Fitting a minibinder to a bacterial CBS domain-containing protein

A tyrosine stands in a loop of our target, a bacterial CBS domain-containing protein, its aromatic ring near the leucine and valine side chains of neighboring strands.

The target sequence is: MDVVKCMRTQVLLAKPNSDYKSLLCKITGSTIPRQIYVVDESYKLLGIVTSLDLLKELIPSYMNADLARSITDGADFLQKQVEKVKDKCASDIMATKIKFLHPHNQLFEADALIAETGFNTLPILDEEGKILGEINRREILVRLVNNCTGFNLNDEKPVDLSLL

Our 86-residue helical minibinder starts as: QRQQLLRELSASARALYRELQQQQQQGQQQGGQGEEAEELIERFLELYREVAPDEDARWFRQAFREGDPKAVDDAFFQFQMFLRQQ

All structures and outcomes here come from a structural model, so they are plausible predictions that no experiment has checked.

That tyrosine, target Tyr43, faces the binder's fourth helix, while the third helix and the loop before it cover adjoining surface. Each candidate carries mutations in the binder and is compared with the baseline, the best design so far.

Problem: What happens with p.Glu66Tyr in helix 3, plus p.Gln78Met and p.Met81Ile in helix 4? Glu66 forms a salt bridge with target Lys21, Gln78 hydrogen-bonds to the target backbone at Val11 and Leu13, and Met81 rests against target Leu13, Tyr43 and Ile131.

Solution: The calculation disfavors this candidate and cannot place it reliably. Losing polar contacts may matter, but no single mutation can be blamed.

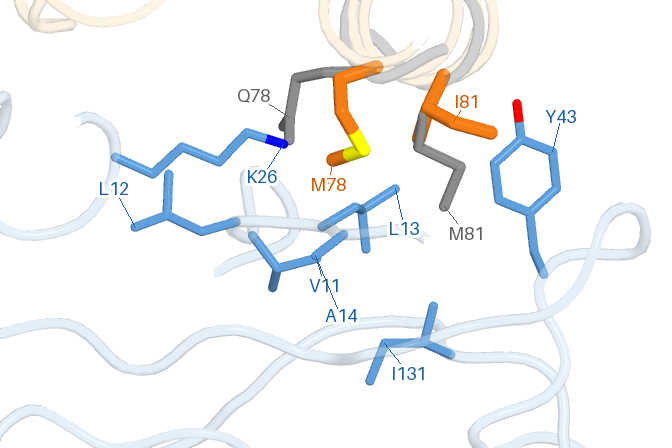
Mutations p.Gln78Met and p.Met81Ile are overlaid on the baseline pose near target Leu13 and Tyr43, with old side chains gray, new ones orange and target residues blue. Dashes in these pictures mark polar contacts in a single prediction; a bond that most other predictions lack is treated as absent in the text.

Problem: Suppose we make only p.Met81Tyr. How does a ring fare where methionine meets target Leu13, Tyr43 and Ile131?

Solution: It is favored by the calculation and enters the baseline. Tyr81 keeps those partners, reaches target Val11 and hydrogen-bonds to the backbone of Ile131. The ring probably covers the nonpolar patch more fully while its hydroxyl anchors the edge.

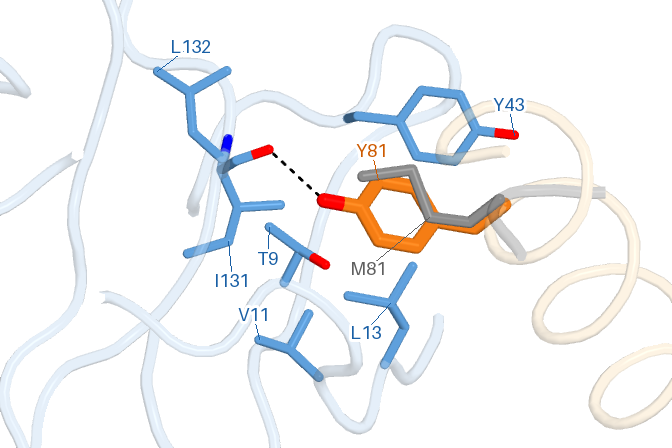
Mutation p.Met81Tyr is shown among target Val11, Leu13, Tyr43 and Ile131.

Problem: What if p.Glu55Asp and p.Gln78Asn each shorten a side chain? Glu55, in the binder's loop, pairs with target Arg8 and touches Gln10. Gln78 hydrogen-bonds to target Lys26 and the backbone of Val11 and Leu13.

Solution: The calculation favors the pair, and both carry forward. Asn78 keeps the hydrogen bonds and settles against target Leu12 and Leu13. Asp55 loses the salt bridge, while binder Asp56 and Arg58 gain contact with target Thr31. A closer fit of the shorter amide is plausible, though neither mutation is tested alone.

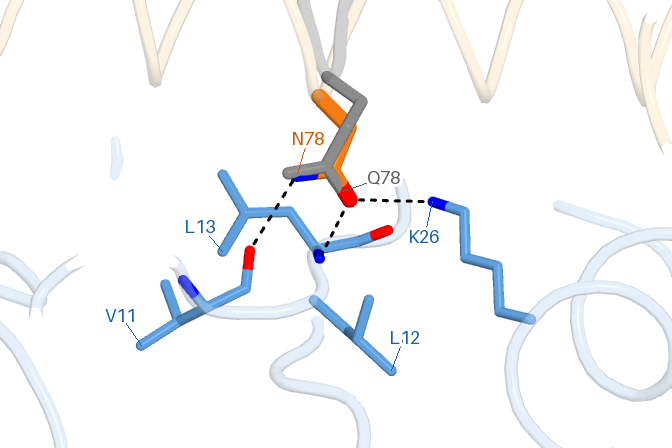
Mutation p.Gln78Asn appears beside target Val11, Leu12, Leu13 and Lys26.

Problem: Now consider p.Asp56Asn, p.Ala71Gln and p.Asn78Leu. Loop residue Asp56 hydrogen-bonds to target Thr31, Ala71 in helix 4 sits against target Ser22, and Asn78 bonds to the target backbone. What do you expect?

Solution: This combination is strongly disfavored. Asn56 leaves Thr31, Gln71 only grazes the target, and Leu78 touches Leu13 without hydrogen bonding. The combined loss of polar anchors is the likely cost.

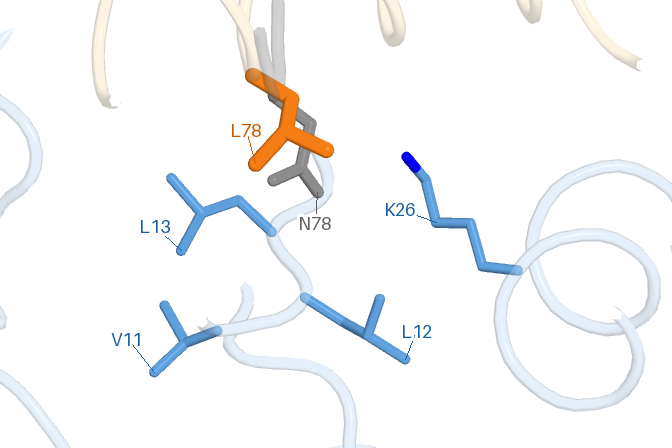
Mutation p.Asn78Leu is drawn with target Val11, Leu12, Leu13 and Lys26.

Problem: How about p.Asp56Glu with p.Arg58Ile and p.Ala63Gln in helix 3? Asp56 and Arg58 contact target Thr31, and Ala63 skims target Cys25.

Solution: The calculation disfavors them. Glu56 turns to pair with target Arg8, Gln63 hydrogen-bonds to the Cys25 backbone, and Ile58 finds no lasting partner. The new contacts apparently fail to repay the loss of Thr31.

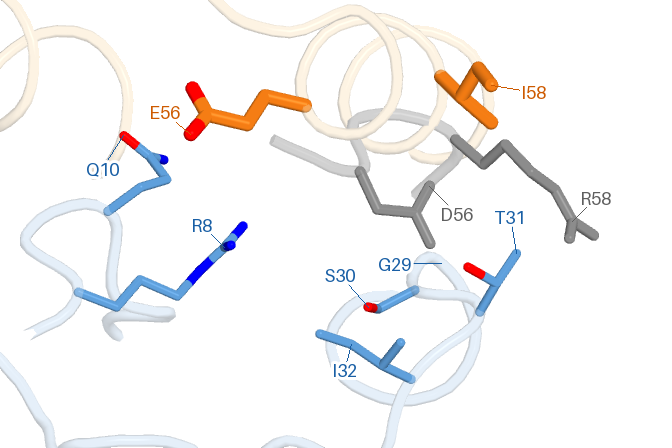
Mutations p.Asp56Glu and p.Arg58Ile appear near target Arg8, Gln10 and Thr31.

Problem: What follows from p.Asn78Ser, p.Tyr81Ile and p.Arg84Lys, all in helix 4? Asn78 and Tyr81 bond to the target backbone, while Arg84 lies against target Tyr43, near positively charged Lys130.

Solution: The candidate is heavily disfavored, with no dependable placement. Shorter side chains at 78 and 81 may fall short of their partners, although the effects cannot be separated.

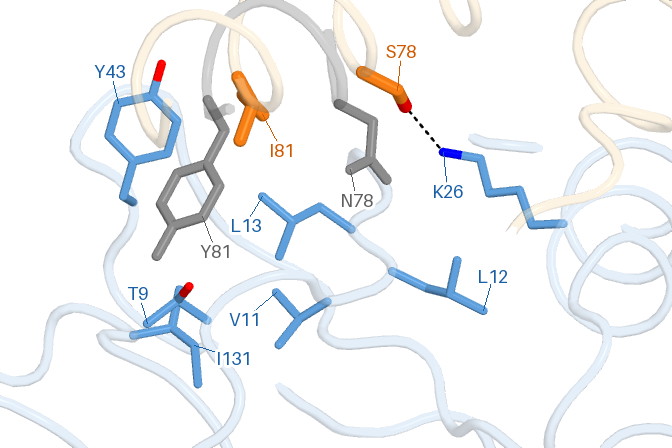
Mutations p.Tyr81Ile and p.Asn78Ser are shown with target Val11, Leu13, Tyr43 and Ile131.

Problem: Binder Phe77, also in helix 4, nestles among target Leu13, Lys15, Val39 and Tyr43, and Tyr81 covers the adjoining patch. What do p.Phe77Met and p.Tyr81Thr do?

Solution: The calculation strongly disfavors them and leaves the binder's position uncertain. Removing both rings probably strips away much of the nonpolar contact.

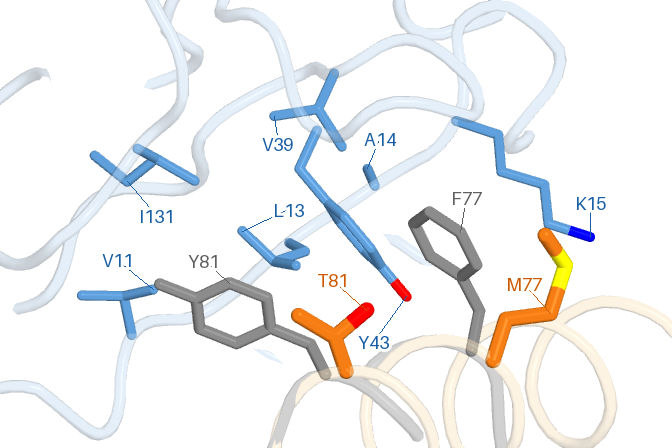
Mutations p.Tyr81Thr and p.Phe77Met are overlaid on the baseline pose near target Leu13, Val39, Tyr43 and Ile131.

Problem: Alone, p.Phe77Tyr adds a hydroxyl to the ring lying between target Leu13, Lys15, Val39 and Tyr43. How is it received?

Solution: It is disfavored by a wide margin. Tyr77 gains a hydrogen bond to the backbone of target Asp40 but loses Leu13. Accommodating the hydroxyl seems to pull the ring from its seat.

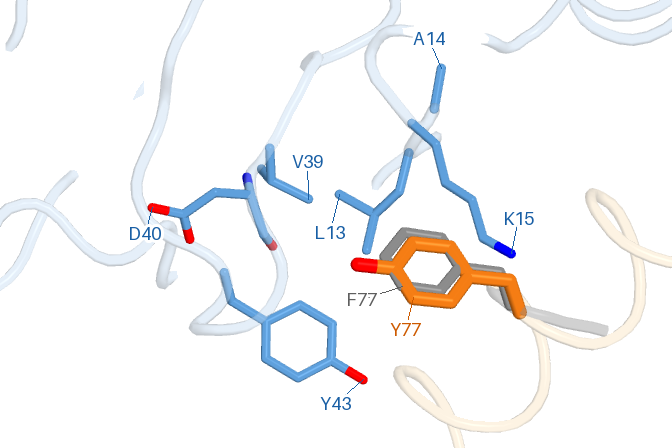
Mutation p.Phe77Tyr is drawn among target Leu13, Val39, Asp40 and Tyr43.

Problem: And p.Phe77Leu, which puts a smaller nonpolar group in the same pocket?

Solution: The calculation disfavors it. Leu77 touches target Ala14, Lys15 and Tyr43 but misses Leu13 and Val39, suggesting that it cannot span the pocket.

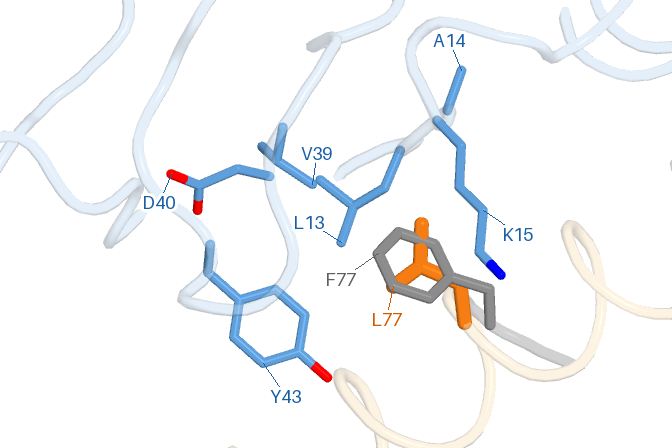
Mutation p.Phe77Leu appears with target Leu13, Ala14, Lys15, Val39 and Tyr43.

Problem: What of p.Lys70Asn, p.Arg84Lys and p.Gln85Arg, toward the ends of helix 4? Lys70 touches target Asp19, Arg84 meets target Tyr43 near Lys130, and Gln85 has no consistent partner.

Solution: The set is favored and joins the baseline. Asn70 hydrogen-bonds to target Asp19 and, through its own backbone, Ser22. Lys84 keeps Tyr43 without the close like charge, and Arg85 bonds to the backbone of target Leu132. Any of these could contribute, apparently outweighing Asn78's lost contacts with target Val11, Leu12 and Lys26.

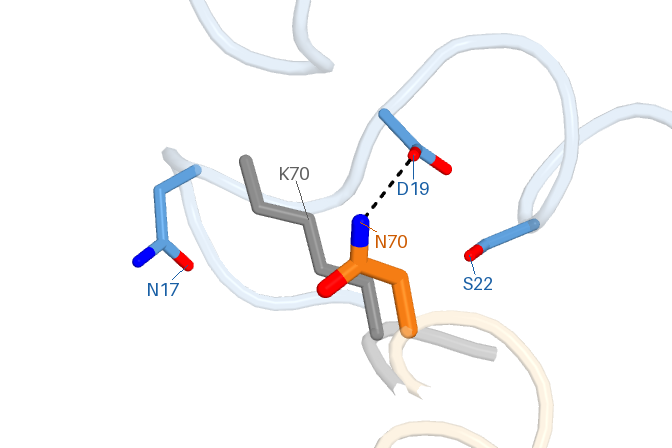
Mutation p.Lys70Asn is shown beside target Asn17, Asp19 and Ser22.

Problem: Take p.Tyr48Glu, p.Arg58His and p.Arg85Leu. Tyr48 in helix 2 brushes target Gln10, Arg58 touches target Thr31, and Arg85 bonds to target Leu132. Which way does this go?

Solution: The calculation disfavors it sharply. Glu48 makes no stable contact, His58 moves to target Gly29, and Leu85 touches Leu132 without the hydrogen bond. Binder Asp56 also loses part of its hold on Thr31, so the cost may be spread across the interface.

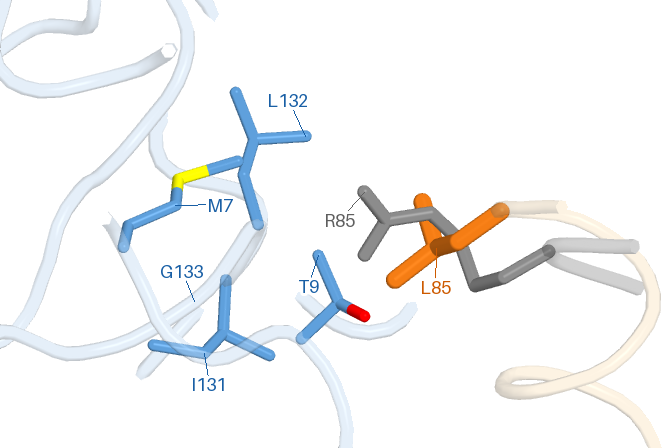
Mutation p.Arg85Leu is drawn near target Thr9, Ile131 and Leu132.

Problem: What does p.Tyr48Met do by itself, given that tyrosine's faint contact with target Gln10?

Solution: It is disfavored. Met48 has no regular target partner, and binder Ala71 loses its backbone hydrogen bond to target Ser22. These contacts do not clearly explain the result.

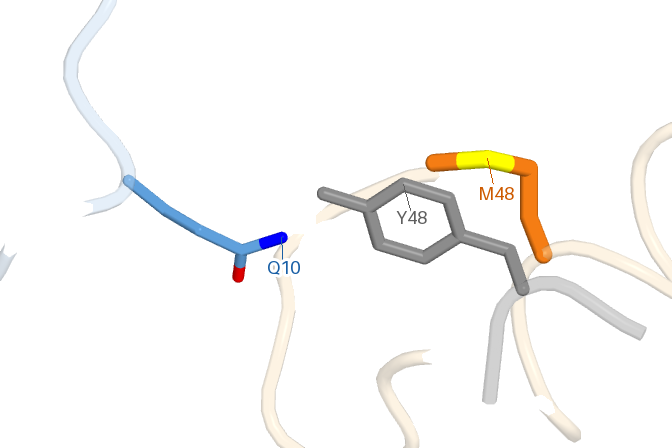
Mutation p.Tyr48Met appears with target Gln10.

Problem: Binder Asp68, in the loop before helix 4, touches target Lys21 and lies near target Asp19. What is the effect of p.Asp68Ser?

Solution: The calculation favors it, and the baseline takes it up. Ser68 makes no persistent contact, while binder Asn70 trades its bond to the Asp19 side chain for bonds to the target backbone at Asn17 and Asp19. Relief of repulsion between negative charges is the likely benefit.

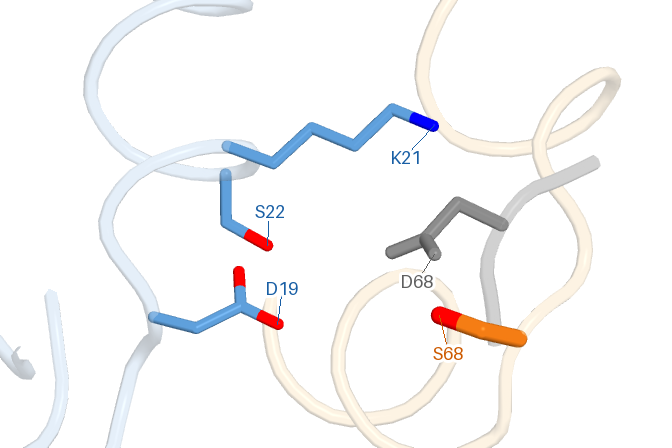
Mutation p.Asp68Ser is shown near target Asp19, Lys21 and Ser22.

Problem: In helix 4, Asp74 hydrogen-bonds to target Ser18, touches Ser22 and pairs with Lys26. What if p.Asp74Arg reverses its charge?

Solution: The reversal is strongly disfavored, and no trustworthy arrangement emerges. A long, positive side chain would forfeit the salt bridge and probably repel Lys26.

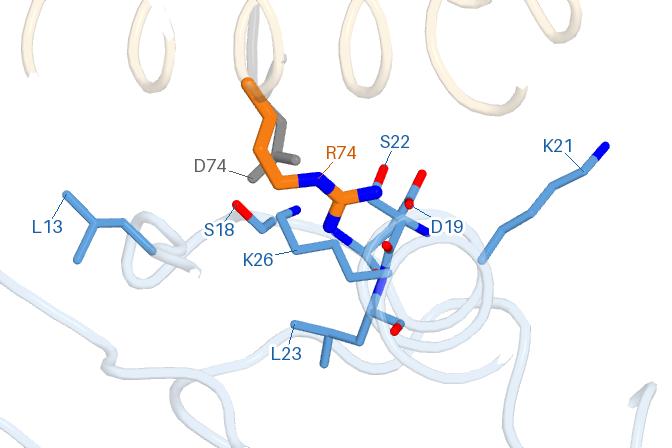
Mutation p.Asp74Arg is overlaid on the baseline pose beside target Ser18, Ser22 and Lys26.

Problem: Binder Asn78 touches target Leu13 and hydrogen-bonds to its backbone. How does p.Asn78Ser fare alone?

Solution: The calculation heavily disfavors it. Ser78 only skims target Leu13 and Lys26, and binder Phe77 and Tyr81 lose Leu13 and Val11, respectively. Though polar, serine is presumably too short to make the bond that helps position these rings.

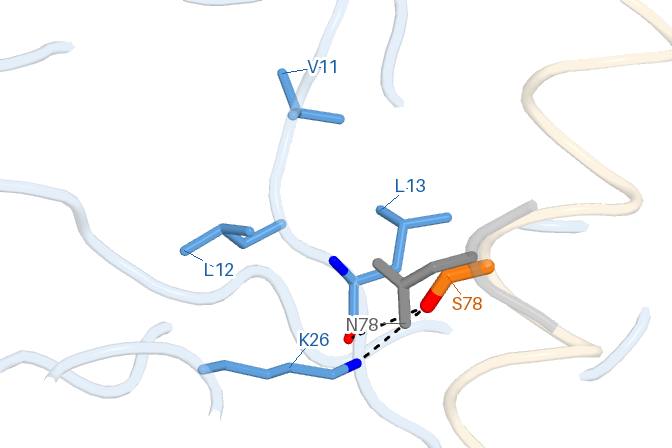
Mutation p.Asn78Ser is drawn with target Val11, Leu12, Leu13 and Lys26.

Problem: What happens when p.Asp56Gly and p.Phe77Ala come together? Asp56 bonds to target Thr31, and Phe77 occupies the pocket beside target Tyr43.

Solution: They are strongly disfavored, and the model cannot settle on a complex. Deleting a polar anchor while emptying the pocket probably leaves too little to orient the binder.

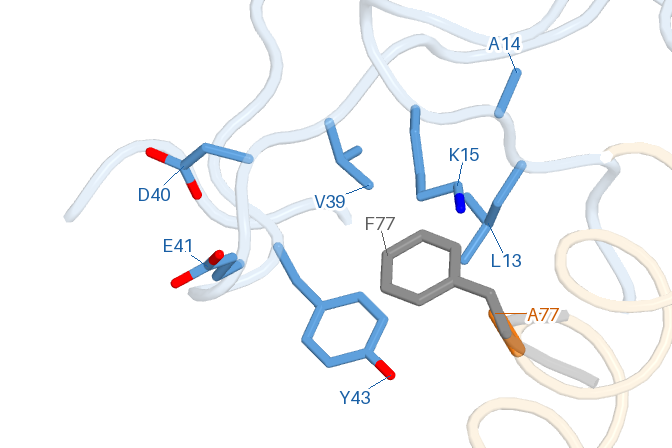
Mutation p.Phe77Ala appears among target Leu13, Lys15, Val39 and Tyr43.

Problem: With p.Phe77Trp, a larger ring replaces the one touching target Leu13, Lys15, Val39 and Tyr43. What is your guess?

Solution: The calculation disfavors it by a wide margin. Trp77 keeps Lys15 and Tyr43 and reaches target Glu41, but gives up Leu13 and Val39. It seems too bulky to sit where phenylalanine does.

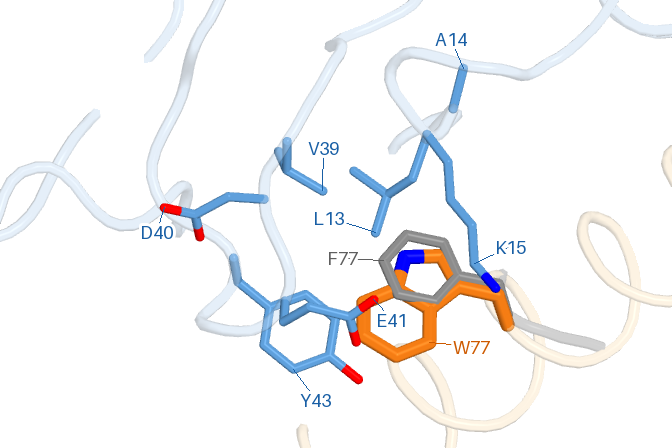
Mutation p.Phe77Trp is shown with target Leu13, Lys15, Val39, Glu41 and Tyr43.

Problem: Gln80 in helix 4 makes glancing contact with target Tyr43. What comes of p.Gln80Ala?

Solution: The calculation is essentially indifferent, so the baseline keeps Gln80. Ala80 also just brushes Tyr43, suggesting that this side chain contributes little.

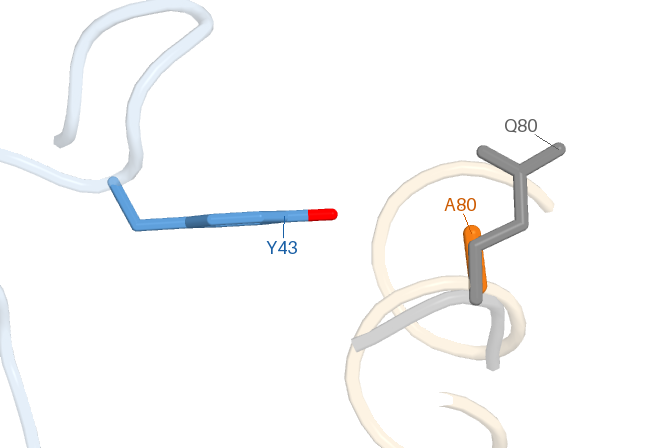
Mutation p.Gln80Ala is drawn beside target Tyr43.

The best design overall carries p.Glu55Asp, p.Asp68Ser, p.Lys70Asn, p.Gln78Asn, p.Met81Tyr, p.Arg84Lys and p.Gln85Arg. It is strongly favored over the start, and its interface is predicted with confidence.

Its sequence is: QRQQLLRELSASARALYRELQQQQQQGQQQGGQGEEAEELIERFLELYREVAPDDDARWFRQAFREGSPNAVDDAFFNFQYFLKRQ

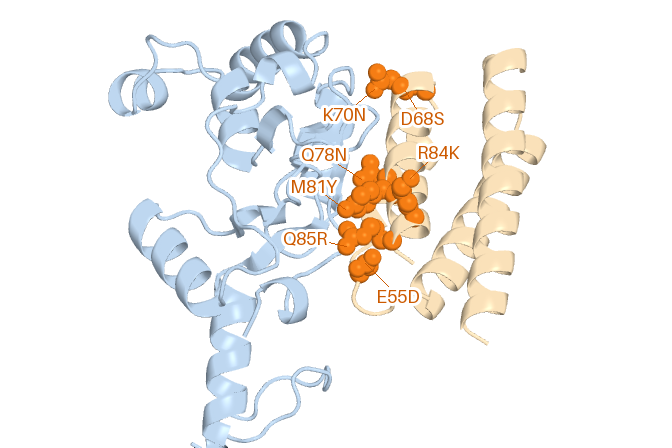
The whole final complex shows the target in pale blue and the binder in pale orange, with side chains that differ from the start as orange spheres.

So what does this target want? The predictions favor a helix presenting aromatic rings at binder positions 77 and 81 to target Leu13 and Tyr43. Position 77 calls for phenylalanine, since leucine, tyrosine and tryptophan each lose Leu13. Position 81 suits tyrosine, whose hydroxyl can reach the target backbone at Ile131. Between them, position 78 suits a short amide that hydrogen-bonds to the Leu13 backbone.

Around this center, the favored design sets acids against the target's bases: binder Asp74 with Lys26, Glu66 with Lys21 and, in the final model, Asp55 with Arg8. Binder Trp59 covers target Leu12, Cys25, Lys26 and Gly29, though no candidate tests it. Binder Asp56, Asn70 and Arg85 hydrogen-bond to the target backbone, with support only from combined mutations. The predictions argue against a negative charge at binder position 68, a positive charge at 74, a very short or nonpolar side chain at 78, and any new hydrogen bond bought by displacing the ring at 77.